The starting design is a nanobody that reaches with all three CDR loops onto a largely helical, acidic face of a MafI family immunity protein from Actinomycetes. All structures and binding effects here come from computation, not experiment.

Target sequence: MGEEVDFRQAQADILALLNESPITSGDVRADVRELVQVGELGLAFDTLCSWIFEDSLAISRHFYERLKVLGDELEEKAAVNRLDELIVE

Starting nanobody: QVQLVESGGGLVQPGGSLRLSCAASGFTLRFYQLYWVRQAPGKGPEWLSHMSRYKGITKYTDSVKGRFTISRDNAKNTLYLQMNSLKPDDTAVYYCVAGRFFSPRFDYWGQGTQVTVSS

A model of the two together, with the target as the first chain:
Amino acid sequence: MGEEVDFRQAQADILALLNESPITSGDVRADVRELVQVGELGLAFDTLCSWIFEDSLAISRHFYERLKVLGDELEEKAAVNRLDELIVE
Amino acid sequence: QVQLVESGGGLVQPGGSLRLSCAASGFTLRFYQLYWVRQAPGKGPEWLSHMSRYKGITKYTDSVKGRFTISRDNAKNTLYLQMNSLKPDDTAVYYCVAGRFFSPRFDYWGQGTQVTVSS
């Protein structure tokens, strides 16, 4: 019961972060959505974060903090490594 | 069954070439960062090459740069390593790895294929 609620919330959180992200690549956005849909939430989150890093996309501190929180919840802390280097205020 | 299976290893003379293949089954390589790692007897693992999932970015360790080429064919769910100008020091077991970005945990490792470079 609680696990089902946490899972659905995590799905929504990833999709919200994707929608608010600076990612413009249709292929990347489609892959993140597909991975969320099939329940691969850790891999979806890693895909989101790694593209932000690989494409050097600027993010706000607020967005970064949301990534950190979700990374902790998904046990994907490593995915957020070095994204603080992309923060612009 | 979920696995990575390497093939294409063998005995080759110095200066020769080999092409290693790494076929994935039970999961989709497209979603992963891909690596080649080798381990020579009595040595620790050496991470030779990395290929990013989207931009085709490839990185190589200095010992193989210019001689080895990593590539992938997502339609065949297969990773490759083209190895040219082989040297005795290249003798090792070669592994393919599918993993996550910056992750200390890699999701899938192959069984390894032996490459022996000897006169």
């Amino acid at each position: 019961m609680g696990e089902e609620v946490d899972f659905r919330q995590a799905q929504a959180d990833i999709l919200a972060l994707l929608n608010e992200s600076p990612i413009t690549s249709g292929d990347v956005r489609a892959d993140v959505r597909e991975l969320v849909q099939v329940g691969e939430l850790g891999l979806a989150f890693d895909t989101l974060c790694s593209w932000i890093f690989e494409d050097s996309l600027a993010i706000s501190r607020h967005f970064y903090e949301r990534l950190k929180v979700l990374g902790d919840e998904l046990e994907e802390k490593a995915a957020v490594n070095r994204l603080d280097e992309l923060i612009v205020e | 069954q979920v696995q990575l299976v390497e093939s294409g290893g063998g005995l080759v003379q110095p200066g020769g070439s080999l092409r290693l293949s790494c076929a994935a089954s039970g999961f989709t390589l497209r979603f992963y960062q891909l690596y080649w790692v080798r381990q020579a007897p009595g040595k620790g693992p050496e991470w030779l090459s990395h290929m990013s999932r989207y931009k085709g970015i490839t990185k190589y360790t200095d010992s193989v740069k210019g001689r080895f080429t990593i590539s992938r064919d997502n339609a065949k769910n297969t990773l490759y390593l083209q190895m040219n100008s082989l040297k005795p020091d290249d003798t090792a077991v070669y592994y393919c790895v599918a993993g996550r970005f910056f992750s200390p945990r890699f999701d899938y490792w192959g069984q390894g294929t032996q490459v022996t470079v000897s006169s």

Numbering runs sequentially along each chain. In CDR1, R30 forms salt bridges with target D31 and E34, while F31 and Y32 rest against target L43. In CDR2, R53 pairs with target D46, Y54 lies against target W51, and K55 pairs with target D55. In CDR3, R100 reaches target E76, and F101 and F102 meet target F53.

Each mutant is built from the best design so far, called the reference. Changes always refer to the nanobody.

## Mutant 1

True or false: F31->H with K55->R would outperform the reference.

Prediction: False, it would underperform badly. F31 normally covers target L35 and L43, and K55 lies against target W51. Histidine is more polar than phenylalanine and arginine bulkier than lysine, but no reliable pose emerges to show which matters.

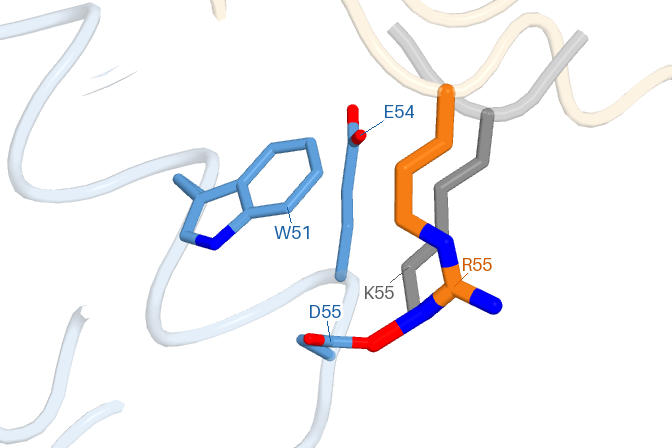
K55->R near target W51, E54 and D55, with the old side chain gray, the new one orange and target residues blue. In every panel, a dashed line is a polar contact in that particular model; the text counts only contacts that most of the models share.

## Mutant 2

Are Y32->G and F101->W likely to make the binder stickier?

Prediction: No, likely far less sticky. The model cannot place this mutant with confidence. Glycine removes the ring that meets target L43, and tryptophan may fit poorly where F101 sits against target S50, F53 and E54.

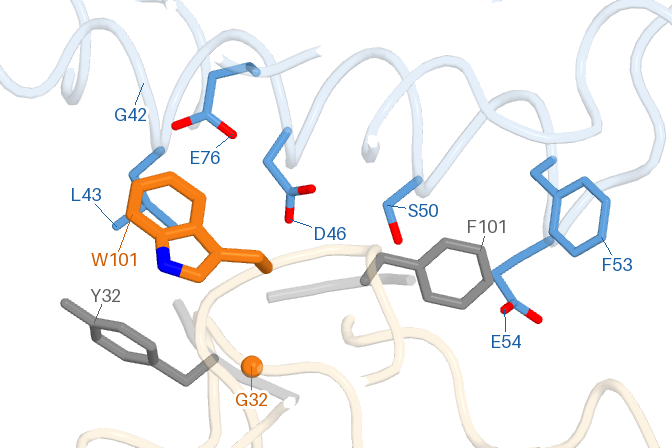
F101->W and Y32->G near target L43, D46, S50, F53 and E54.

## Mutant 3

What's the verdict on Q33->R with F101->V?

Prediction: Strongly unfavourable, with much weaker binding and an uncertain pose. Q33 only grazes target S50 and E54, whereas F101 nestles against them. Valine may be too short to replace that ring, though the arginine could also be responsible.

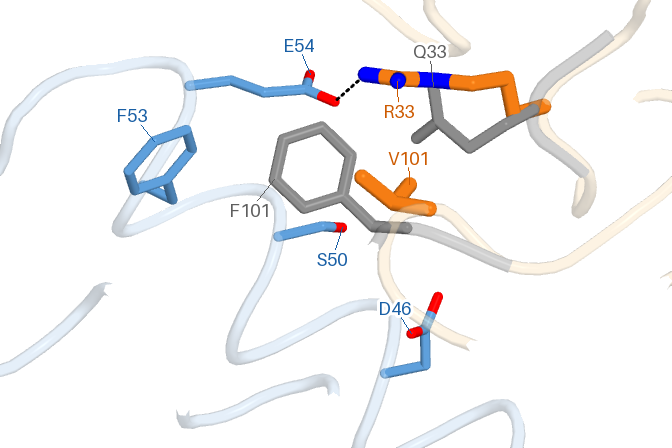
F101->V and Q33->R near target D46, S50, F53 and E54.

## Mutant 4

True or false: R30->K with Y32->F would bind better than the reference.

Prediction: False, it would underperform. F32 still meets target L43, but K30 pairs only with target D31, losing E34. Arginine's broad charged tip probably spans these carboxylates better, although the missing tyrosine hydroxyl may also count.

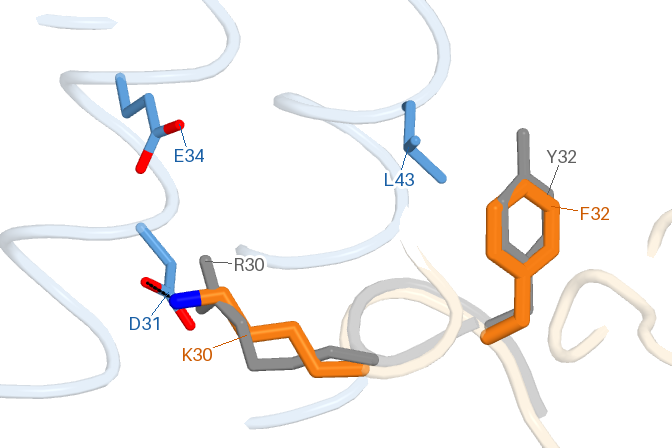
R30->K and Y32->F near target D31, E34 and L43.

## Mutant 5

Should R100->G with P104->E make the binder stickier?

Prediction: No, binding is likely about unchanged. Glycine gives up R100's packing on target L43 and its salt bridge to target E76, and E104 finds no lasting partner. The binder's R105 now packs against L43, which may compensate.

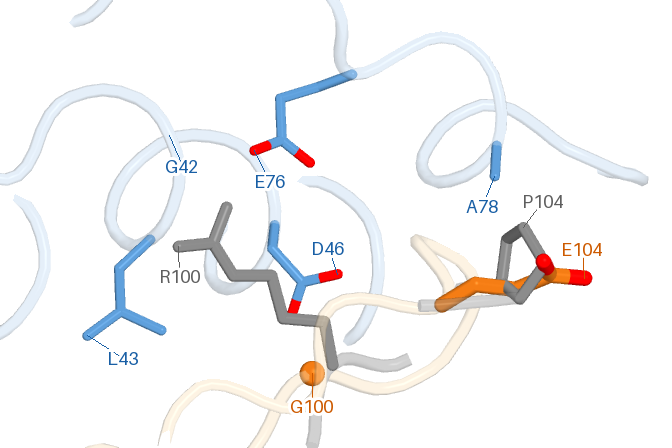
R100->G and P104->E near target L43, D46, E76 and A78.

## Mutant 6

How do S52->N and R100->Y fare?

Prediction: Neutral, with binding much the same. N52, like serine, only brushes target E54. Y100 loses the salt bridge but lies across target G42, L43, D46 and E76 and hydrogen-bonds to the L43 backbone. Gains and losses elsewhere may also offset each other.

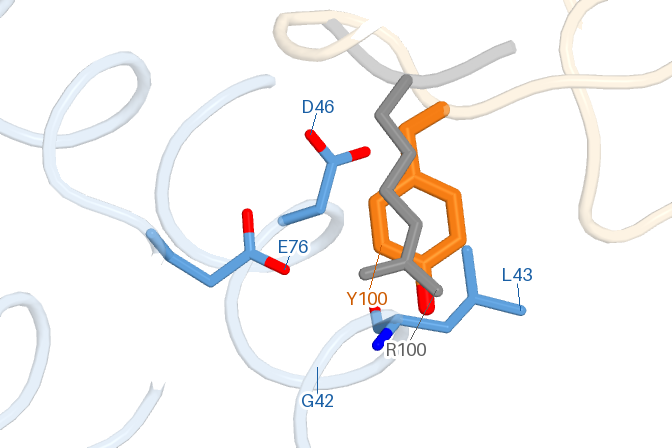
R100->Y near target G42, L43, D46 and E76.

## Mutant 7

True or false: Y32->L with R53->P would beat the reference.

Prediction: False, it would fall far short, with no dependable pose. Proline cannot reproduce R53's salt bridge to target D46 or its hydrogen bond to target T47, and may distort CDR2. Leucine also removes the ring beside target L43.

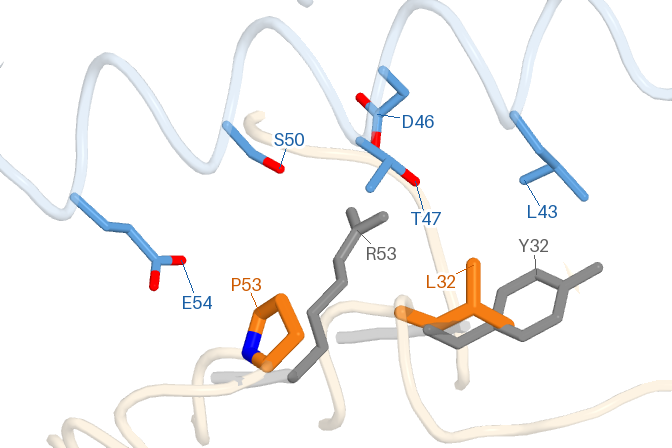
R53->P and Y32->L near target L43, D46, T47 and S50.

## Mutant 8

Is Y32->D with F101->Y likely to tighten binding?

Prediction: No, binding is likely far weaker, and the pose is unresolved. Aspartate puts a negative charge where a ring met target L43, plausibly a poor trade on an acidic face. Tyrosine adds a hydroxyl to the ring that sat against target F53.

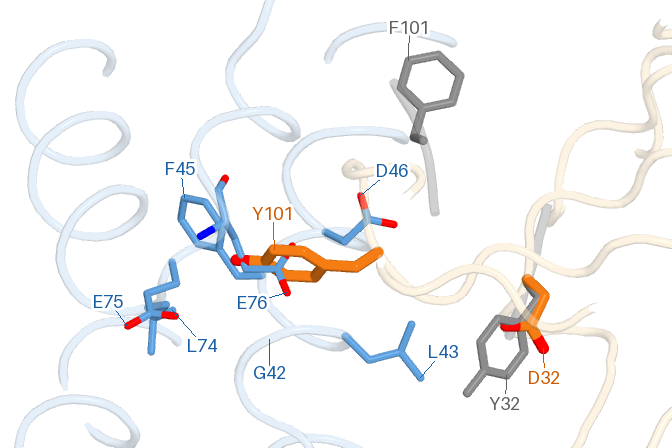
F101->Y and Y32->D, laid onto the reference's pose, near target G42, L43, D46 and E76.

## Mutant 9

What's the verdict on Y32->F with F102->L?

Prediction: Strongly unfavourable, with no trustworthy pose. F102 normally touches target F53, A78, N81 and R82, a spread leucine may not cover. Mutant 4 keeps a pose with F32, so that change alone seems insufficient to explain the result.

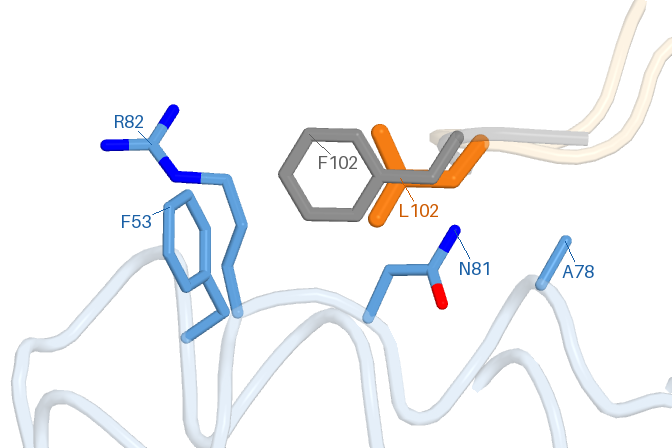
F102->L near target F53, A78, N81 and R82.

## Mutant 10

True or false: F101->Y with F102->L would outperform the reference.

Prediction: False, it would underperform. Y101 keeps its packing but loses the backbone hydrogen bond to target D46, and L102 retains only target F53. CDR3 appears less well seated. Since a pose survives, the partner changes at position 32 probably contribute in mutants 8 and 9.

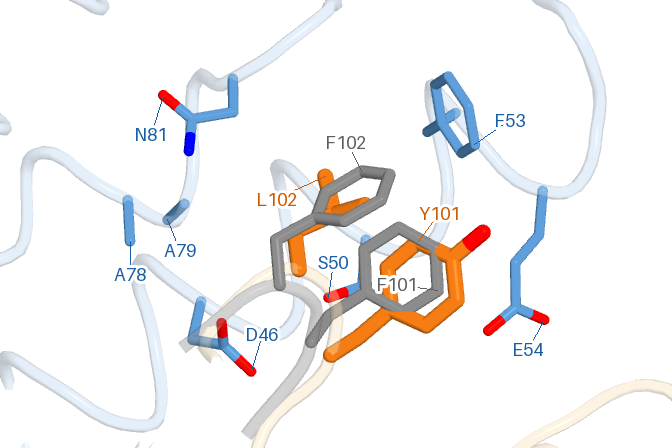
F101->Y and F102->L near target D46, S50, F53, E54 and A78.

## Mutant 11

Are K55->F and S103->D likely to make the binder stickier?

Prediction: No, likely much less sticky, with no clear placement. Phenylalanine cannot keep K55's salt bridge to target D55. Position 103 only skims target A78, but aspartate there may be repelled by the acidic surface.

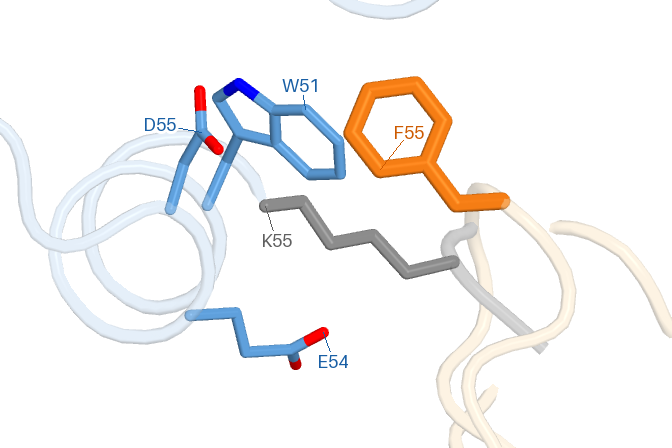
K55->F near target W51, E54 and D55.

## Mutant 12

How does F31->I with R100->D fare?

Prediction: Very unfavourably, with much weaker binding and no settled pose. Isoleucine replaces the ring over target L35 and L43. Mutant 5 tolerates losing R100, but aspartate goes further, potentially repelling target D46 and E76.

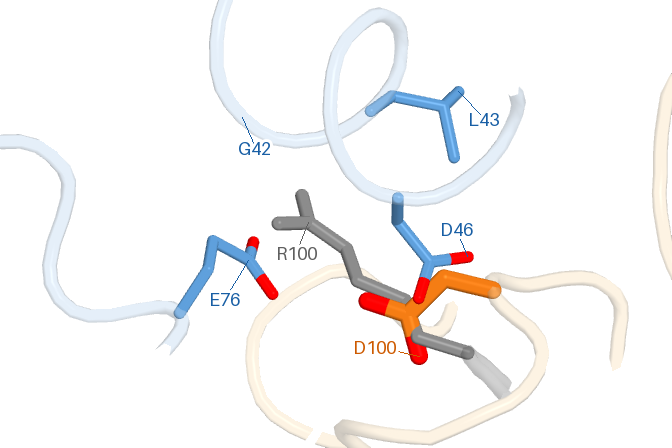
R100->D near target G42, L43, D46 and E76.

## Mutant 13

True or false: Q33->E with S52->K would bind better than the reference.

Prediction: True, it would outperform it. Both original residues scarcely reach target E54. K52 now forms a salt bridge with it, and R53 gains a hydrogen bond to target S50. These gains presumably outweigh the like charge that E33 brings near E54. This mutant becomes the reference.

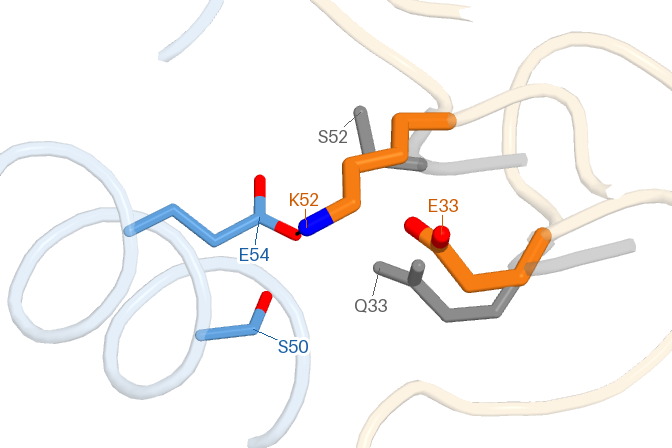
S52->K and Q33->E near target S50 and E54.

## Mutant 14

Should R100->Y with R105->K make the binder stickier?

Prediction: Yes, likely stickier. Both arginines give up salt bridges to target E76, but Y100 again spreads over target G42, L43 and D46 and hydrogen-bonds to the L43 backbone. F102 adds a backbone hydrogen bond to D46 and packs against target C49 and S50. Y100 only ties in mutant 6, so its benefit may depend on the accompanying changes. Both changes enter the reference.

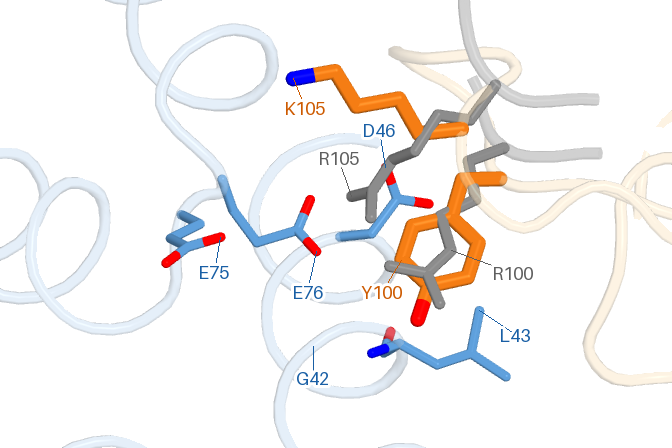
R100->Y and R105->K near target G42, L43, D46, E75 and E76.

## Mutant 15

What's the verdict on K55->F with S103->M?

Prediction: Unfavourable, with weaker binding. F55 still lies against target W51, and M103 now packs against target A78, but the salt bridge to target D55 is gone. As mutant 11 also suggests, a ring seems a poor substitute for that charge.

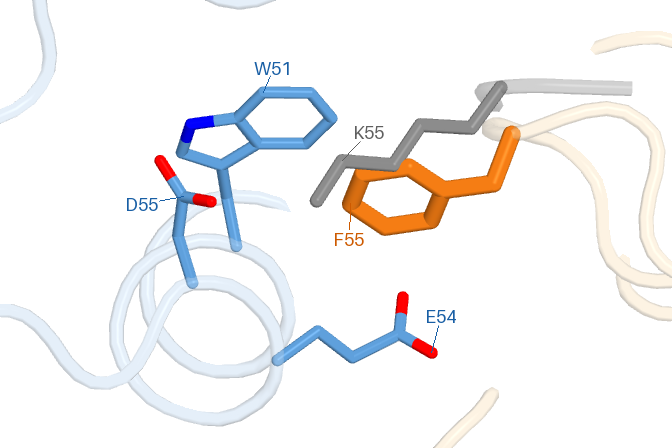
K55->F near target W51, E54 and D55.

## Mutant 16

True or false: P104->R with F106->Y would beat the reference.

Prediction: True, it would outperform it. The contacts explain little: R104, like proline, has no stable partner, and Y106 only brushes target E75 and E76. Extra positive charge near an acidic surface might help. Both changes are carried forward.

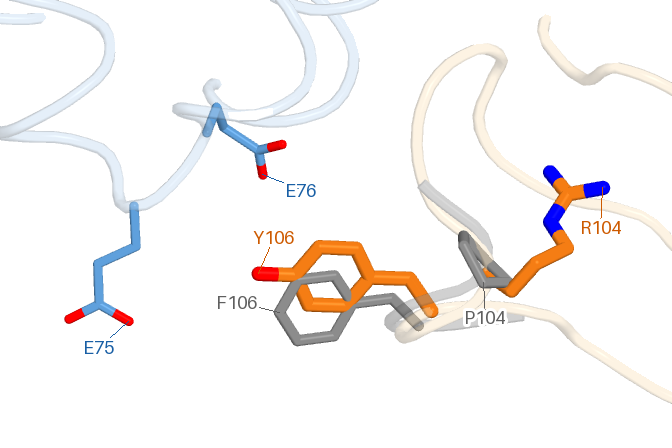
F106->Y and P104->R near target E75 and E76.

## Mutant 17

Is K52->V with F102->D likely to tighten binding?

Prediction: No, binding is likely far weaker. V52 touches target E54 but cannot form a salt bridge. D102 hydrogen-bonds to the backbone of target K77 and A78, yet abandons target C49, S50 and F53 and sits near the like charge of E76. The binder's F101 also loses S50 and F53, suggesting that CDR3 has slipped.

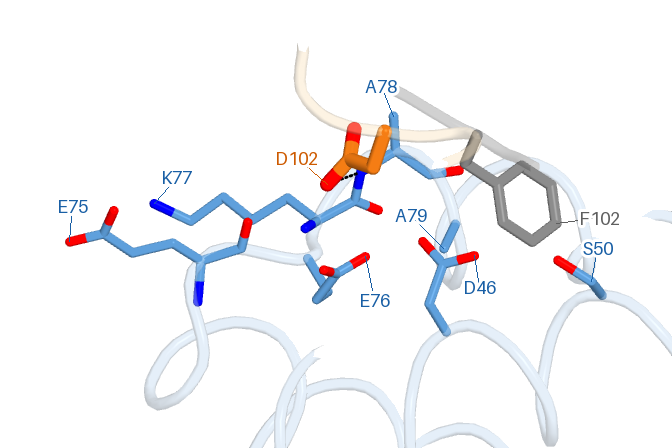
F102->D near target D46, S50, E76, K77 and A78.

## Mutant 18

How do F31->Y and Y100->I fare?

Prediction: Very unfavourably, with much weaker binding. Y31 and its neighbour R30 both lose target E34. I100 keeps target L43 and D46 but loses G42, E76 and the hydrogen bond, while F101's backbone lets go of D46. Both loops seem disturbed, and a new salt bridge from K105 to E76 does not make up for it.

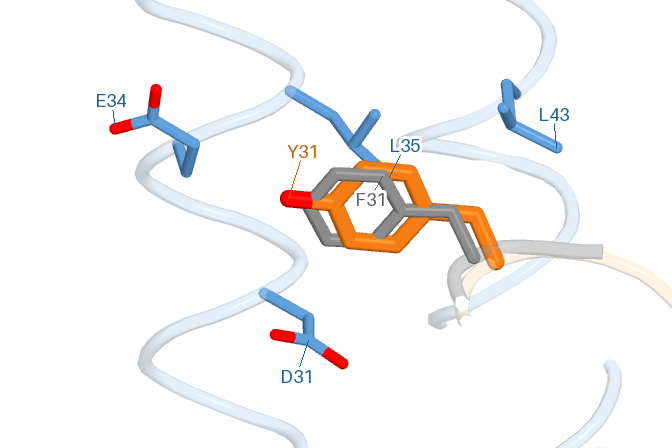
F31->Y near target D31, E34, L35 and L43.

## What this target wants

The best design is mutant 16, which carries Q33->E, S52->K, R100->Y, P104->R, R105->K and F106->Y. It has a confidently modelled interface and is predicted to bind far better than the start.

Final nanobody: QVQLVESGGGLVQPGGSLRLSCAASGFTLRFYELYWVRQAPGKGPEWLSHMKRYKGITKYTDSVKGRFTISRDNAKNTLYLQMNSLKPDDTAVYYCVAGYFFSRKYDYWGQGTQVTVSS

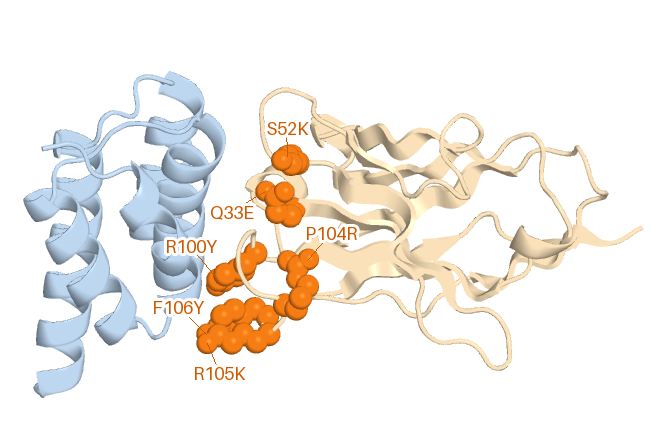
The final complex, with the target pale blue, the binder pale orange and side chains that differ from the start as orange spheres.

The predictions favour positive side chains facing the target's acids: R30 at D31 and E34, K52 at E54, R53 at D46, and K55 at D55. They also favour rings on the helical surface: F31 at target L35, Y32 at L43, Y54 at W51, and F101 and F102 at S50 and F53, with their backbones bonded to D46. Tyrosine suits position 100 in the later designs, while positions 104 to 106 tolerate change.

The predictions disfavour replacing the rings at 31, 32, 101 and 102, even conservatively, removing the charges at 52, 53 and 55, and placing aspartate at 32, 100, 102 or 103. Because every mutant combines changes, these preferences for individual positions remain inferences.